Changes to a nanobody against a Gulosibacter cupin

The target was the cupin 2 conserved barrel domain-containing protein from Gulosibacter.

Target sequence: MGDLGAELAAAAADSGGAIWTLAEDPRDLDANVIRLPAGDRIEPFDGPDLDVLVVVLSGDGVLRTDAEVVTLSEGSAVWLPRCARRGFAAGDRGLAYLTVHRRREPEPLMPRLRER

Starting nanobody, numbered sequentially along the chain: QVQLVESGGGLVQPGGSLRLSCVDSRSLLKYSYMNWYRQAPGKERELVAALRNGGRTEYADSVKGRFTISRDNAKNTVYLQMRDLKPEDTAVYYCNLERIDTGARAPWGQGTQVTVSS

Predicted structure:
């Protein structure tokens, strides 16, 4: 169970990265909240072979794709089709957004079990 | 496309140390999980160290206490400090970025060879 408002309020002003991650098990979905401090950005990168829903939780900025630049504000919802190239730039208030997509199979960090 | 360049490998005696570097020209480190993998001849590639959000680190049992993953955001560089190296650490070492928000991975680089022999 998570309180995203509390996570946003607790994040340091100059921090960036994931500030919340869905950790339930089992689950069919992965979800993350990503924060960019003011003026920071994520250069465009090819998306994975899965669709992503993006919902802006706080701040302002832009989403850049090959086809367009989308202005983002609190409450903006954007669907990103599989493989679509995308990047983000935070405005003066920073940018925090939720991503939701189908769960990917995790790669093991370590051998988990040996055969009997 | 994102390109990762590993360096710092070499030939070292057992008990020695090396520091591997991985440079990310696109400045994506804080929005990605950082991983170091290795692949010994005839074996599958395995994850040995990971740097997660909030600075958390995770290690394979075989390297815990001997290897340290870290980053320098100003240099867009991830490091793997290896100490007390053993012959079983001989492998090609690869770094990898996994986007936190989507899980997208950069293509594998060429890696850097580490050889531990007496």
């Amino acid at each position: 169970m998570g309180d995203l408002g509390a996570e946003l309020a607790a994040a340091a002003a100059d921090s960036g990265g994931a500030i919340w991650t869905l950790a339930e098990d089992p689950r069919d979905l992965d979800a993350n909240v990503i924060r960019l401090p003011a003026g920071d950005r994520i250069e465009p990168f090819d998306g994975p072979d899965l669709d992503v829903l993006v919902v802006v939780l706080s701040g302002d900025g832009v989403l850049r794709t090959d086809a367009e630049v989308v202005t983002l504000s609190e409450g903006s919802a954007v669907w990103l089709p599989r493989c679509a190239r995308r990047g983000f730039a935070a405005g003066d208030r920073g940018l925090a957004y939720l991503t939701v997509h189908r769960r990917r199979e995790p790669e093991p960090l370590m051998p988990r079990l040996r055969e009997r | 496309q994102v390109q990762l360049v590993e360096s710092g490998g070499g030939l070292v005696q057992p008990g020695g140390s090396l520091r591997l570097s991985c440079v990310d020209s696109r400045s994506l480190l804080k929005y990605s999980y950082m991983n170091w993998y290795r692949q010994a001849p005839g074996k599958e590639r395995e994850l040995v160290a990971a740097l997660r959000n909030g600075g958390r680190t995770e290690y394979a049992d075989s390297v815990k206490g001997r290897f340290t993953i870290s980053r320098d955001n100003a240099k867009n560089t991830v490091y793997l400090q290896m100490r007390d190296l053993k012959p079983e650490d001989t492998a090609v070492y690869y770094c990898n970025l996994e986007r936190i928000d989507t899980g997208a991975r950069a293509p594998w680089g060429q890696g850097t060879q580490v050889t531990v022999s007496s």

All structures and binding outcomes here were computed rather than measured.

Step 1. With p.Glu98Asn/p.Asp101Tyr in CDR3, predicted affinity fell. The binder's Glu98 had formed a salt bridge with target Arg104. Asp101 had packed against target Ile34 and Thr99, hydrogen-bonded to Tyr97, and made backbone hydrogen bonds to Thr99 and His101. The variant could not be placed reliably, and either change could have been responsible.

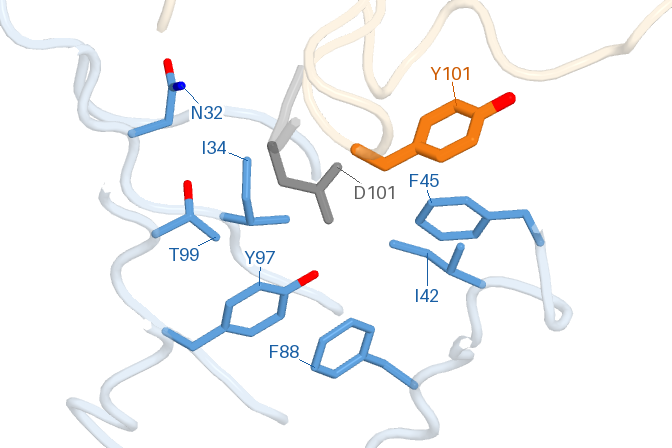
p.Asp101Tyr near Ile34, Tyr97 and Thr99, with the old side chain gray, the new one orange and target residues blue. These views use one predicted model apiece and draw its polar contacts as dashes; the text counts only contacts that most of the models share.

Step 2. On its own, p.Asp101Ile came out behind the starting design in the prediction. No dependable pose emerged. Isoleucine offers no hydrogen-bonding partner for target Tyr97, and its branched side chain may have fitted poorly against these strands.

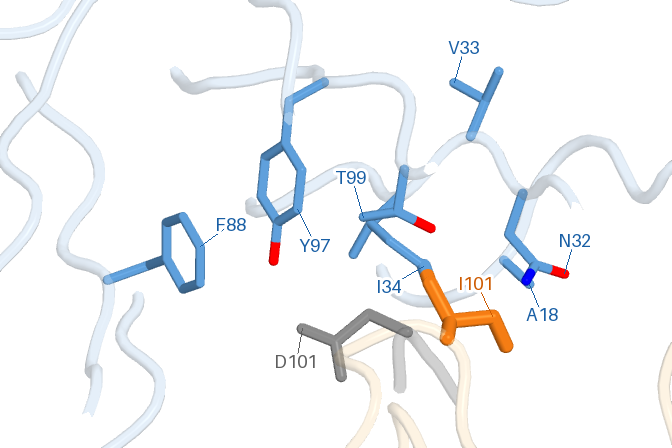
p.Asp101Ile with target Ile34, Tyr97 and Thr99.

Step 3. In CDR1, p.Tyr31Val weakened predicted binding. The tyrosine had lain against target Gly17, Ile34, Leu36 and Ile42 while hydrogen-bonding to Asp40. Valine was probably too short to cover that largely hydrophobic patch and lacked the hydroxyl, although the variant's placement was too uncertain to confirm this.

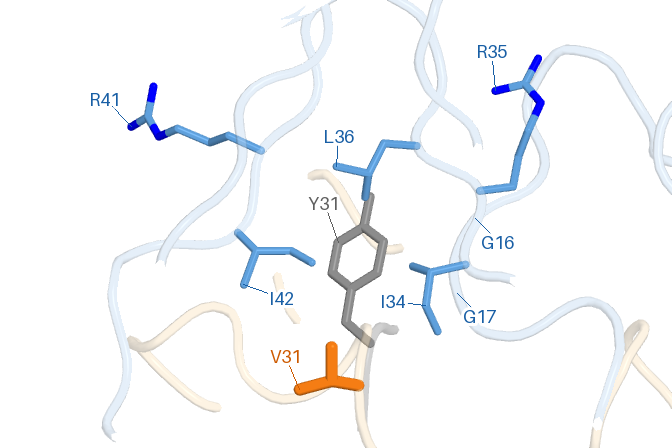
p.Tyr31Val with target Gly17, Ile34, Leu36 and Ile42.

Step 4. The CDR3 pair p.Arg99Val/p.Ile100Val was expected to hurt. Arg99 had rested on target Phe45, while Ile100 had touched Ala18, Asn32 and Ile34 and made a backbone hydrogen bond to Asn32. Two shorter side chains may have left gaps, but the complex was unresolved and their effects were inseparable.

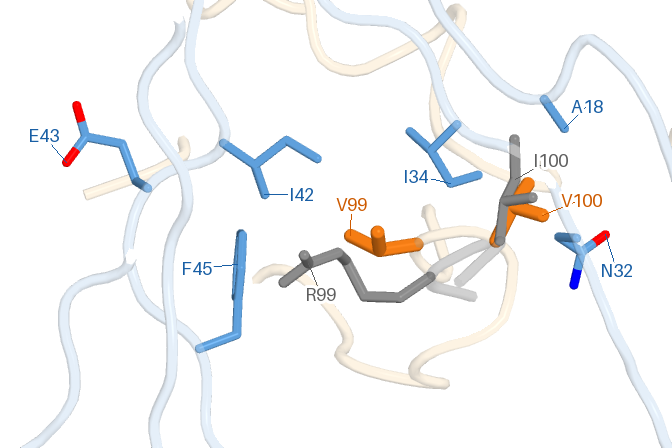
p.Arg99Val/p.Ile100Val with target Ala18, Asn32, Ile34 and Phe45.

Step 5. After p.Asn53Phe/p.Arg105Lys, predicted affinity rose, and this design became the current lead. In CDR2, Asn53 had contacted only target Ala18, hydrogen-bonding to its backbone, whereas Phe53 spread across Ala18, Ile19, Trp20 and Thr21. In CDR3, Arg105's salt bridge with target Glu107 gave way to a glancing lysine contact. The binder's Arg26 also settled against target Glu43. The ring's wider coverage was a plausible explanation, though neither change was tested alone.

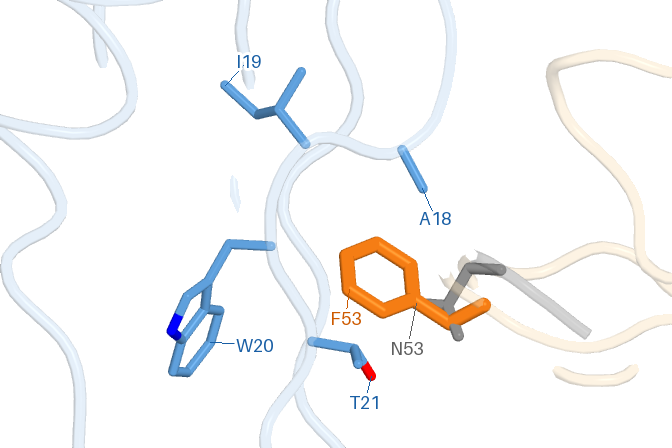
p.Asn53Phe with target Ala18, Ile19, Trp20 and Thr21, the old binder laid onto the new pose.

Step 6. By the model, p.Tyr31Ile/p.Phe53Val was far less likely to bind than the current lead. It removed both the CDR1 ring covering target Ile34, Leu36 and Ile42 and the CDR2 ring covering Ala18 through Thr21. No convincing complex formed, suggesting that smaller hydrophobic side chains were inadequate at one or both sites.

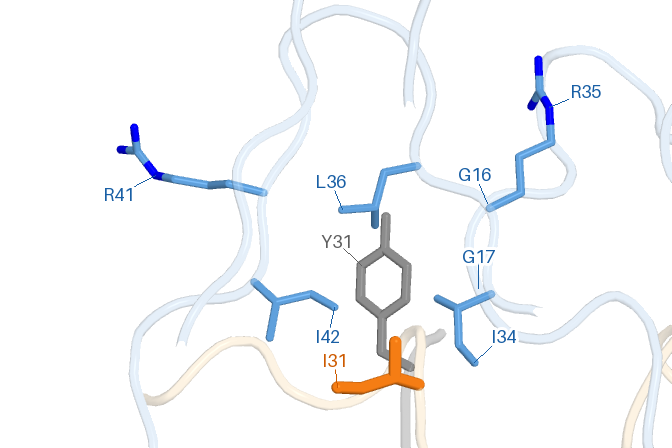
p.Tyr31Ile with target Gly17, Ile34, Leu36 and Ile42.

Step 7. For p.Ile100Lys, predicted binding was much weaker, and the binder's position became uncertain. Ile100 had sat against target Ala18, Asn32 and Ile34, none of which could compensate a positive charge. Burying lysine there was probably costly.

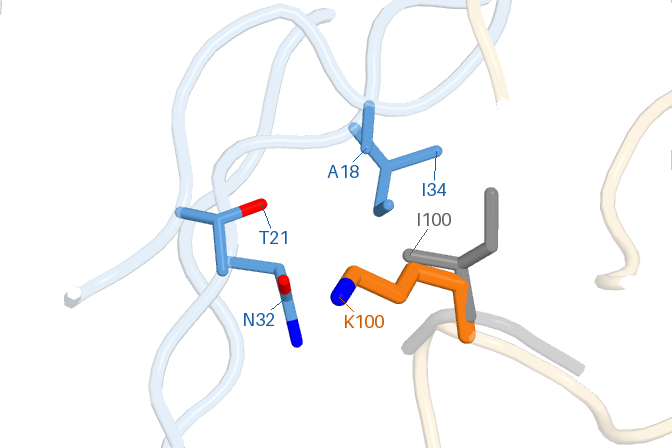
p.Ile100Lys with target Ala18, Asn32 and Ile34.

Step 8. The change p.Asp101Asn came out far behind in the prediction. Asparagine preserves aspartate's size and can still form hydrogen bonds, yet no reliable pose survived. The site beside target Tyr97 and Thr99 therefore seemed to favor the carboxylate itself, perhaps as a stronger acceptor.

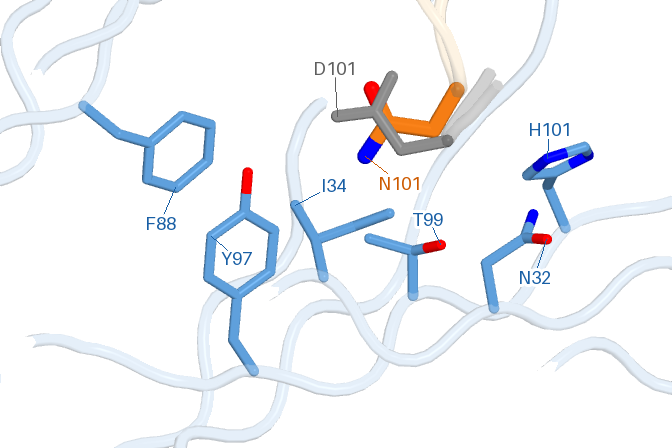
p.Asp101Asn with target Tyr97, Thr99 and His101.

Step 9. With p.Arg26Asp/p.Asp101Val, predicted affinity dropped sharply. Arg26 in CDR1 had formed a salt bridge with target Glu43, so aspartate would have turned attraction into repulsion. Valine meanwhile removed the carboxylate facing target Tyr97. The variant had no trustworthy pose, and since position 101 was already known to be sensitive, Arg26's importance remained open.

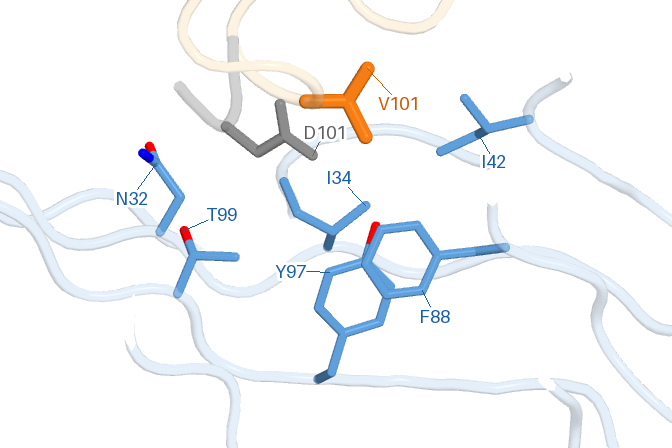
p.Asp101Val with target Ile34, Tyr97 and Thr99.

Step 10. Tried singly, p.Asp101Tyr was expected to hurt badly. The binder again found no settled position, so this change could do damage without its partner from step 1. Tyrosine lacked the charge and may also have crowded target Ile34 and Thr99.

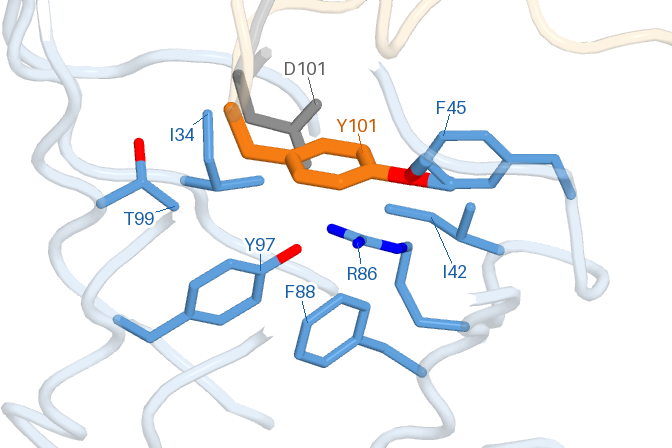
p.Asp101Tyr with target Ile34, Phe88, Tyr97 and Thr99.

Step 11. Combining p.Tyr33Arg/p.Phe53Tyr made predicted binding much weaker. Tyr33 in CDR1 had only brushed target Thr21 and Asn32, while Phe53 had covered Ala18 through Thr21. The new charge or the added hydroxyl might have been poorly accommodated, but the uncertain model could not distinguish them.

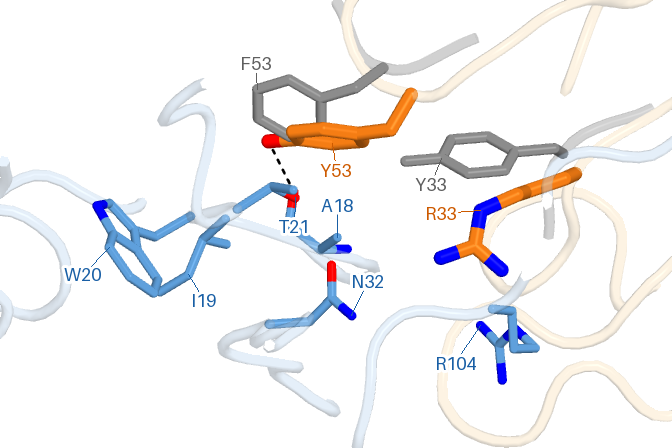
p.Tyr33Arg/p.Phe53Tyr with target Ala18, Trp20, Thr21 and Asn32.

Step 12. The variant p.Ala50Thr/p.Ile100Ser was far less likely to bind, by the model, and gave no credible pose. Ala50 in CDR2 had made no steady target contact, so any effect there may have been indirect. Serine was perhaps too short to replace Ile100 against target Ala18 and Ile34.

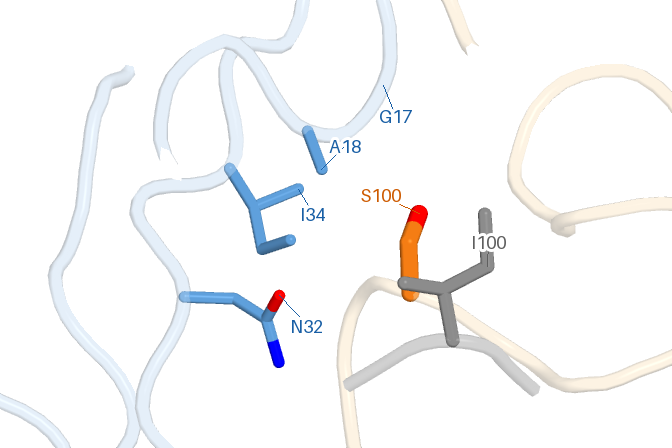
p.Ile100Ser with target Ala18, Asn32 and Ile34.

Step 13. In CDR3, p.Gly103Glu/p.Lys105Phe sent predicted affinity steeply down. Gly103 had merely grazed target Arg104, and Lys105 had grazed Glu107. These light contacts did not explain why the pose was lost. The loop may have needed glycine's flexibility, or lysine's charge near Glu107.

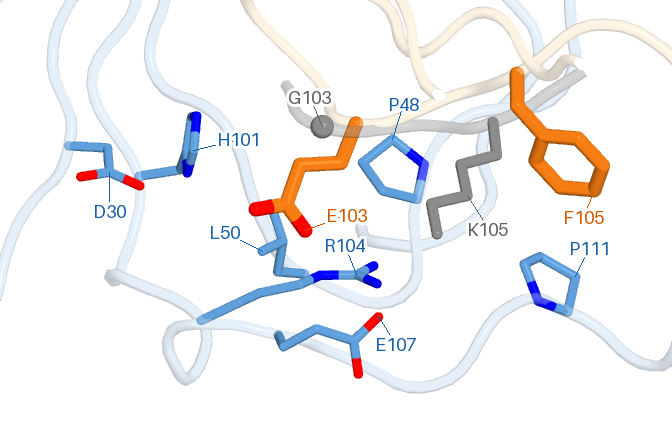
p.Gly103Glu/p.Lys105Phe with target His101, Arg104 and Glu107.

Step 14. The prediction put p.Tyr33Arg/p.Asp101Ser far behind the current lead, with no dependable placement. Serine lacked the charge and reach that Asp101 had presented to target Tyr97. Arg33, replacing a light contact with target Thr21 and Asn32, again came with another change and could not be judged separately.

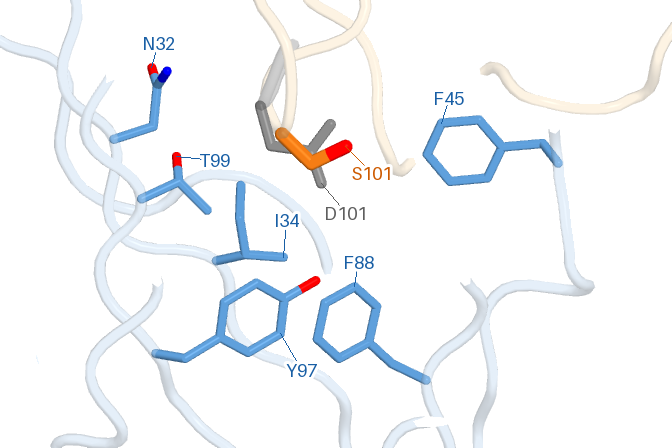
p.Asp101Ser with target Ile34, Tyr97 and Thr99.

Step 15. With p.Arg99Met, predicted binding was stronger, and the change was carried into the current lead. Methionine packed against target Ile42 and Phe45, just as arginine had by this stage. The gain thus probably came from keeping a long, flexible side chain while removing a charge from a hydrophobic surface.

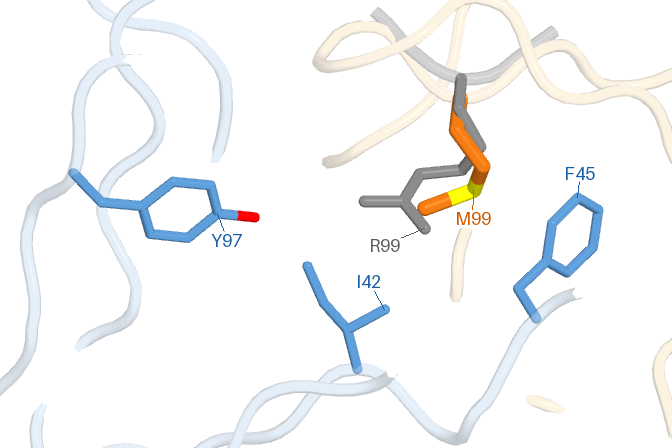
p.Arg99Met with target Ile42, Phe45 and Tyr97.

Step 16. Predicted affinity fell with p.Phe53Met. Methionine retained target Ala18 but lost Ile19, Trp20 and Thr21, suggesting that the flat ring covered this stretch better. CDR3 contacts shifted too: the backbone hydrogen bond to target Asn32 passed from Ile100 to Asp101, Asp101 lost its bond to target Tyr97, and Ala104 gained contact with target Pro48.

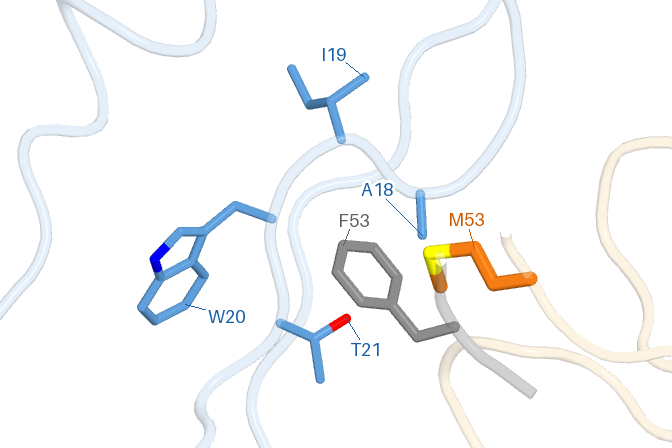
p.Phe53Met with target Ala18, Ile19, Trp20 and Thr21.

Step 17. The CDR1 pair p.Leu28Tyr/p.Tyr31Gly was expected to hurt greatly. Leu28 had packed against target Ile42 and Phe45, where tyrosine might have been too bulky. Glycine removed the whole side chain spanning target Ile34, Leu36, Asp40 and Ile42. The loss of a reliable pose echoed step 3, leaving Tyr28's contribution unclear.

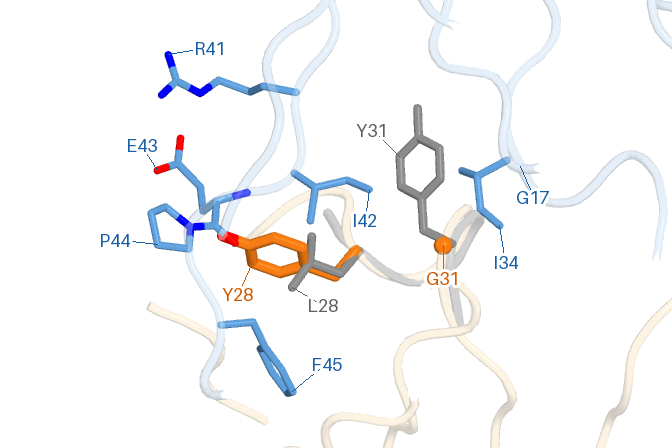
p.Leu28Tyr/p.Tyr31Gly with target Ile34, Ile42 and Phe45, the variant laid onto the earlier pose.

Step 18. The design with p.Met34Pro/p.Ile100Gln came out far ahead in the prediction and became the current lead. Gln100 gave up isoleucine's packing on target Asn32 and Ile34, lay against Gly17 and Ala18, and added a hydrogen bond to Ala18's backbone while keeping the backbone bond to Asn32. Asp101 exchanged its backbone bond to target His101 for one to Asn32, Thr102 gained contact with target His101, and Leu28 with target Glu43. Binder position 34, in CDR1, made no steady contact before or after. Glutamine's long, neutral, polar side chain plausibly suited the exposed backbone, and proline may have reshaped the binder locally, but neither could be credited alone.

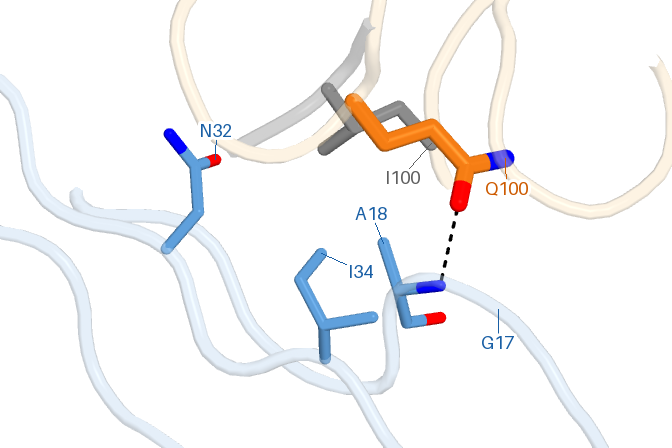
p.Ile100Gln with target Gly17, Ala18, Asn32 and Ile34.

Step 19. In CDR3, p.Ala106Leu left predicted affinity about the same and was not kept. Leucine reached target Phe45, where alanine had made no steady contact. However, Gln100 lost contact with target Gly17 and Asp101 lost its hydrogen bond to target Tyr97, so the effects may have cancelled.

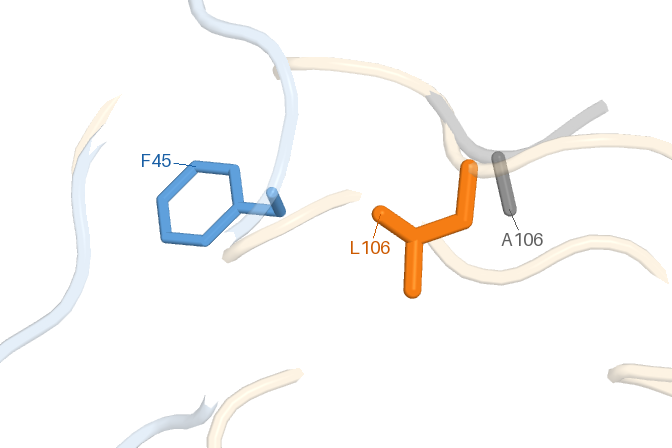
p.Ala106Leu with target Phe45.

The best design was that of step 18, carrying p.Met34Pro/p.Asn53Phe/p.Arg99Met/p.Ile100Gln/p.Arg105Lys. Its interface was confidently modelled, and its predicted binding was far stronger than at the start.

Final sequence: QVQLVESGGGLVQPGGSLRLSCVDSRSLLKYSYPNWYRQAPGKERELVAALRFGGRTEYADSVKGRFTISRDNAKNTVYLQMRDLKPEDTAVYYCNLEMQDTGAKAPWGQGTQVTVSS

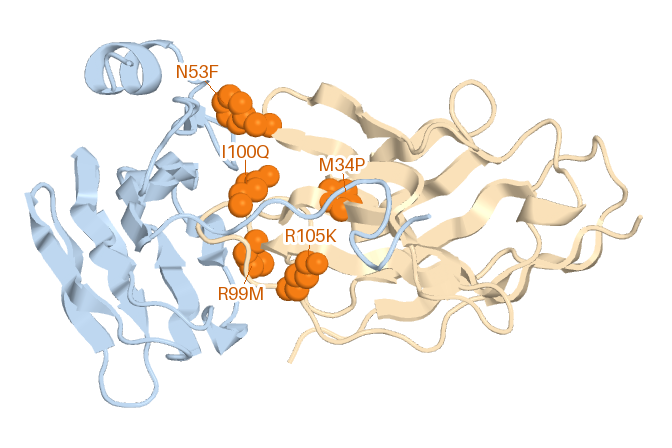
The final complex, with the target pale blue, the binder pale orange and side chains differing from the start as orange spheres.

For this target, the predictions favored two aromatic anchors on the binder: Tyr31, covering target Ile34, Leu36 and Ile42 and bonding to Asp40, and Phe53, lying across target Ala18 through Thr21. In CDR3 they favored a long, uncharged Met99 against target Phe45, Gln100 bonding to target Ala18's backbone (tested only alongside Pro34), and Asp101 beside target Tyr97 and Thr99. Around this core, the final model paired binder Lys30 with target Asp40, Lys105 and framework Tyr37 with target Glu107, and framework Leu47 with target Leu109, though none was tested alone. The predictions argued against shrinking either aromatic anchor, putting lysine at binder position 100, or replacing Asp101, even with asparagine.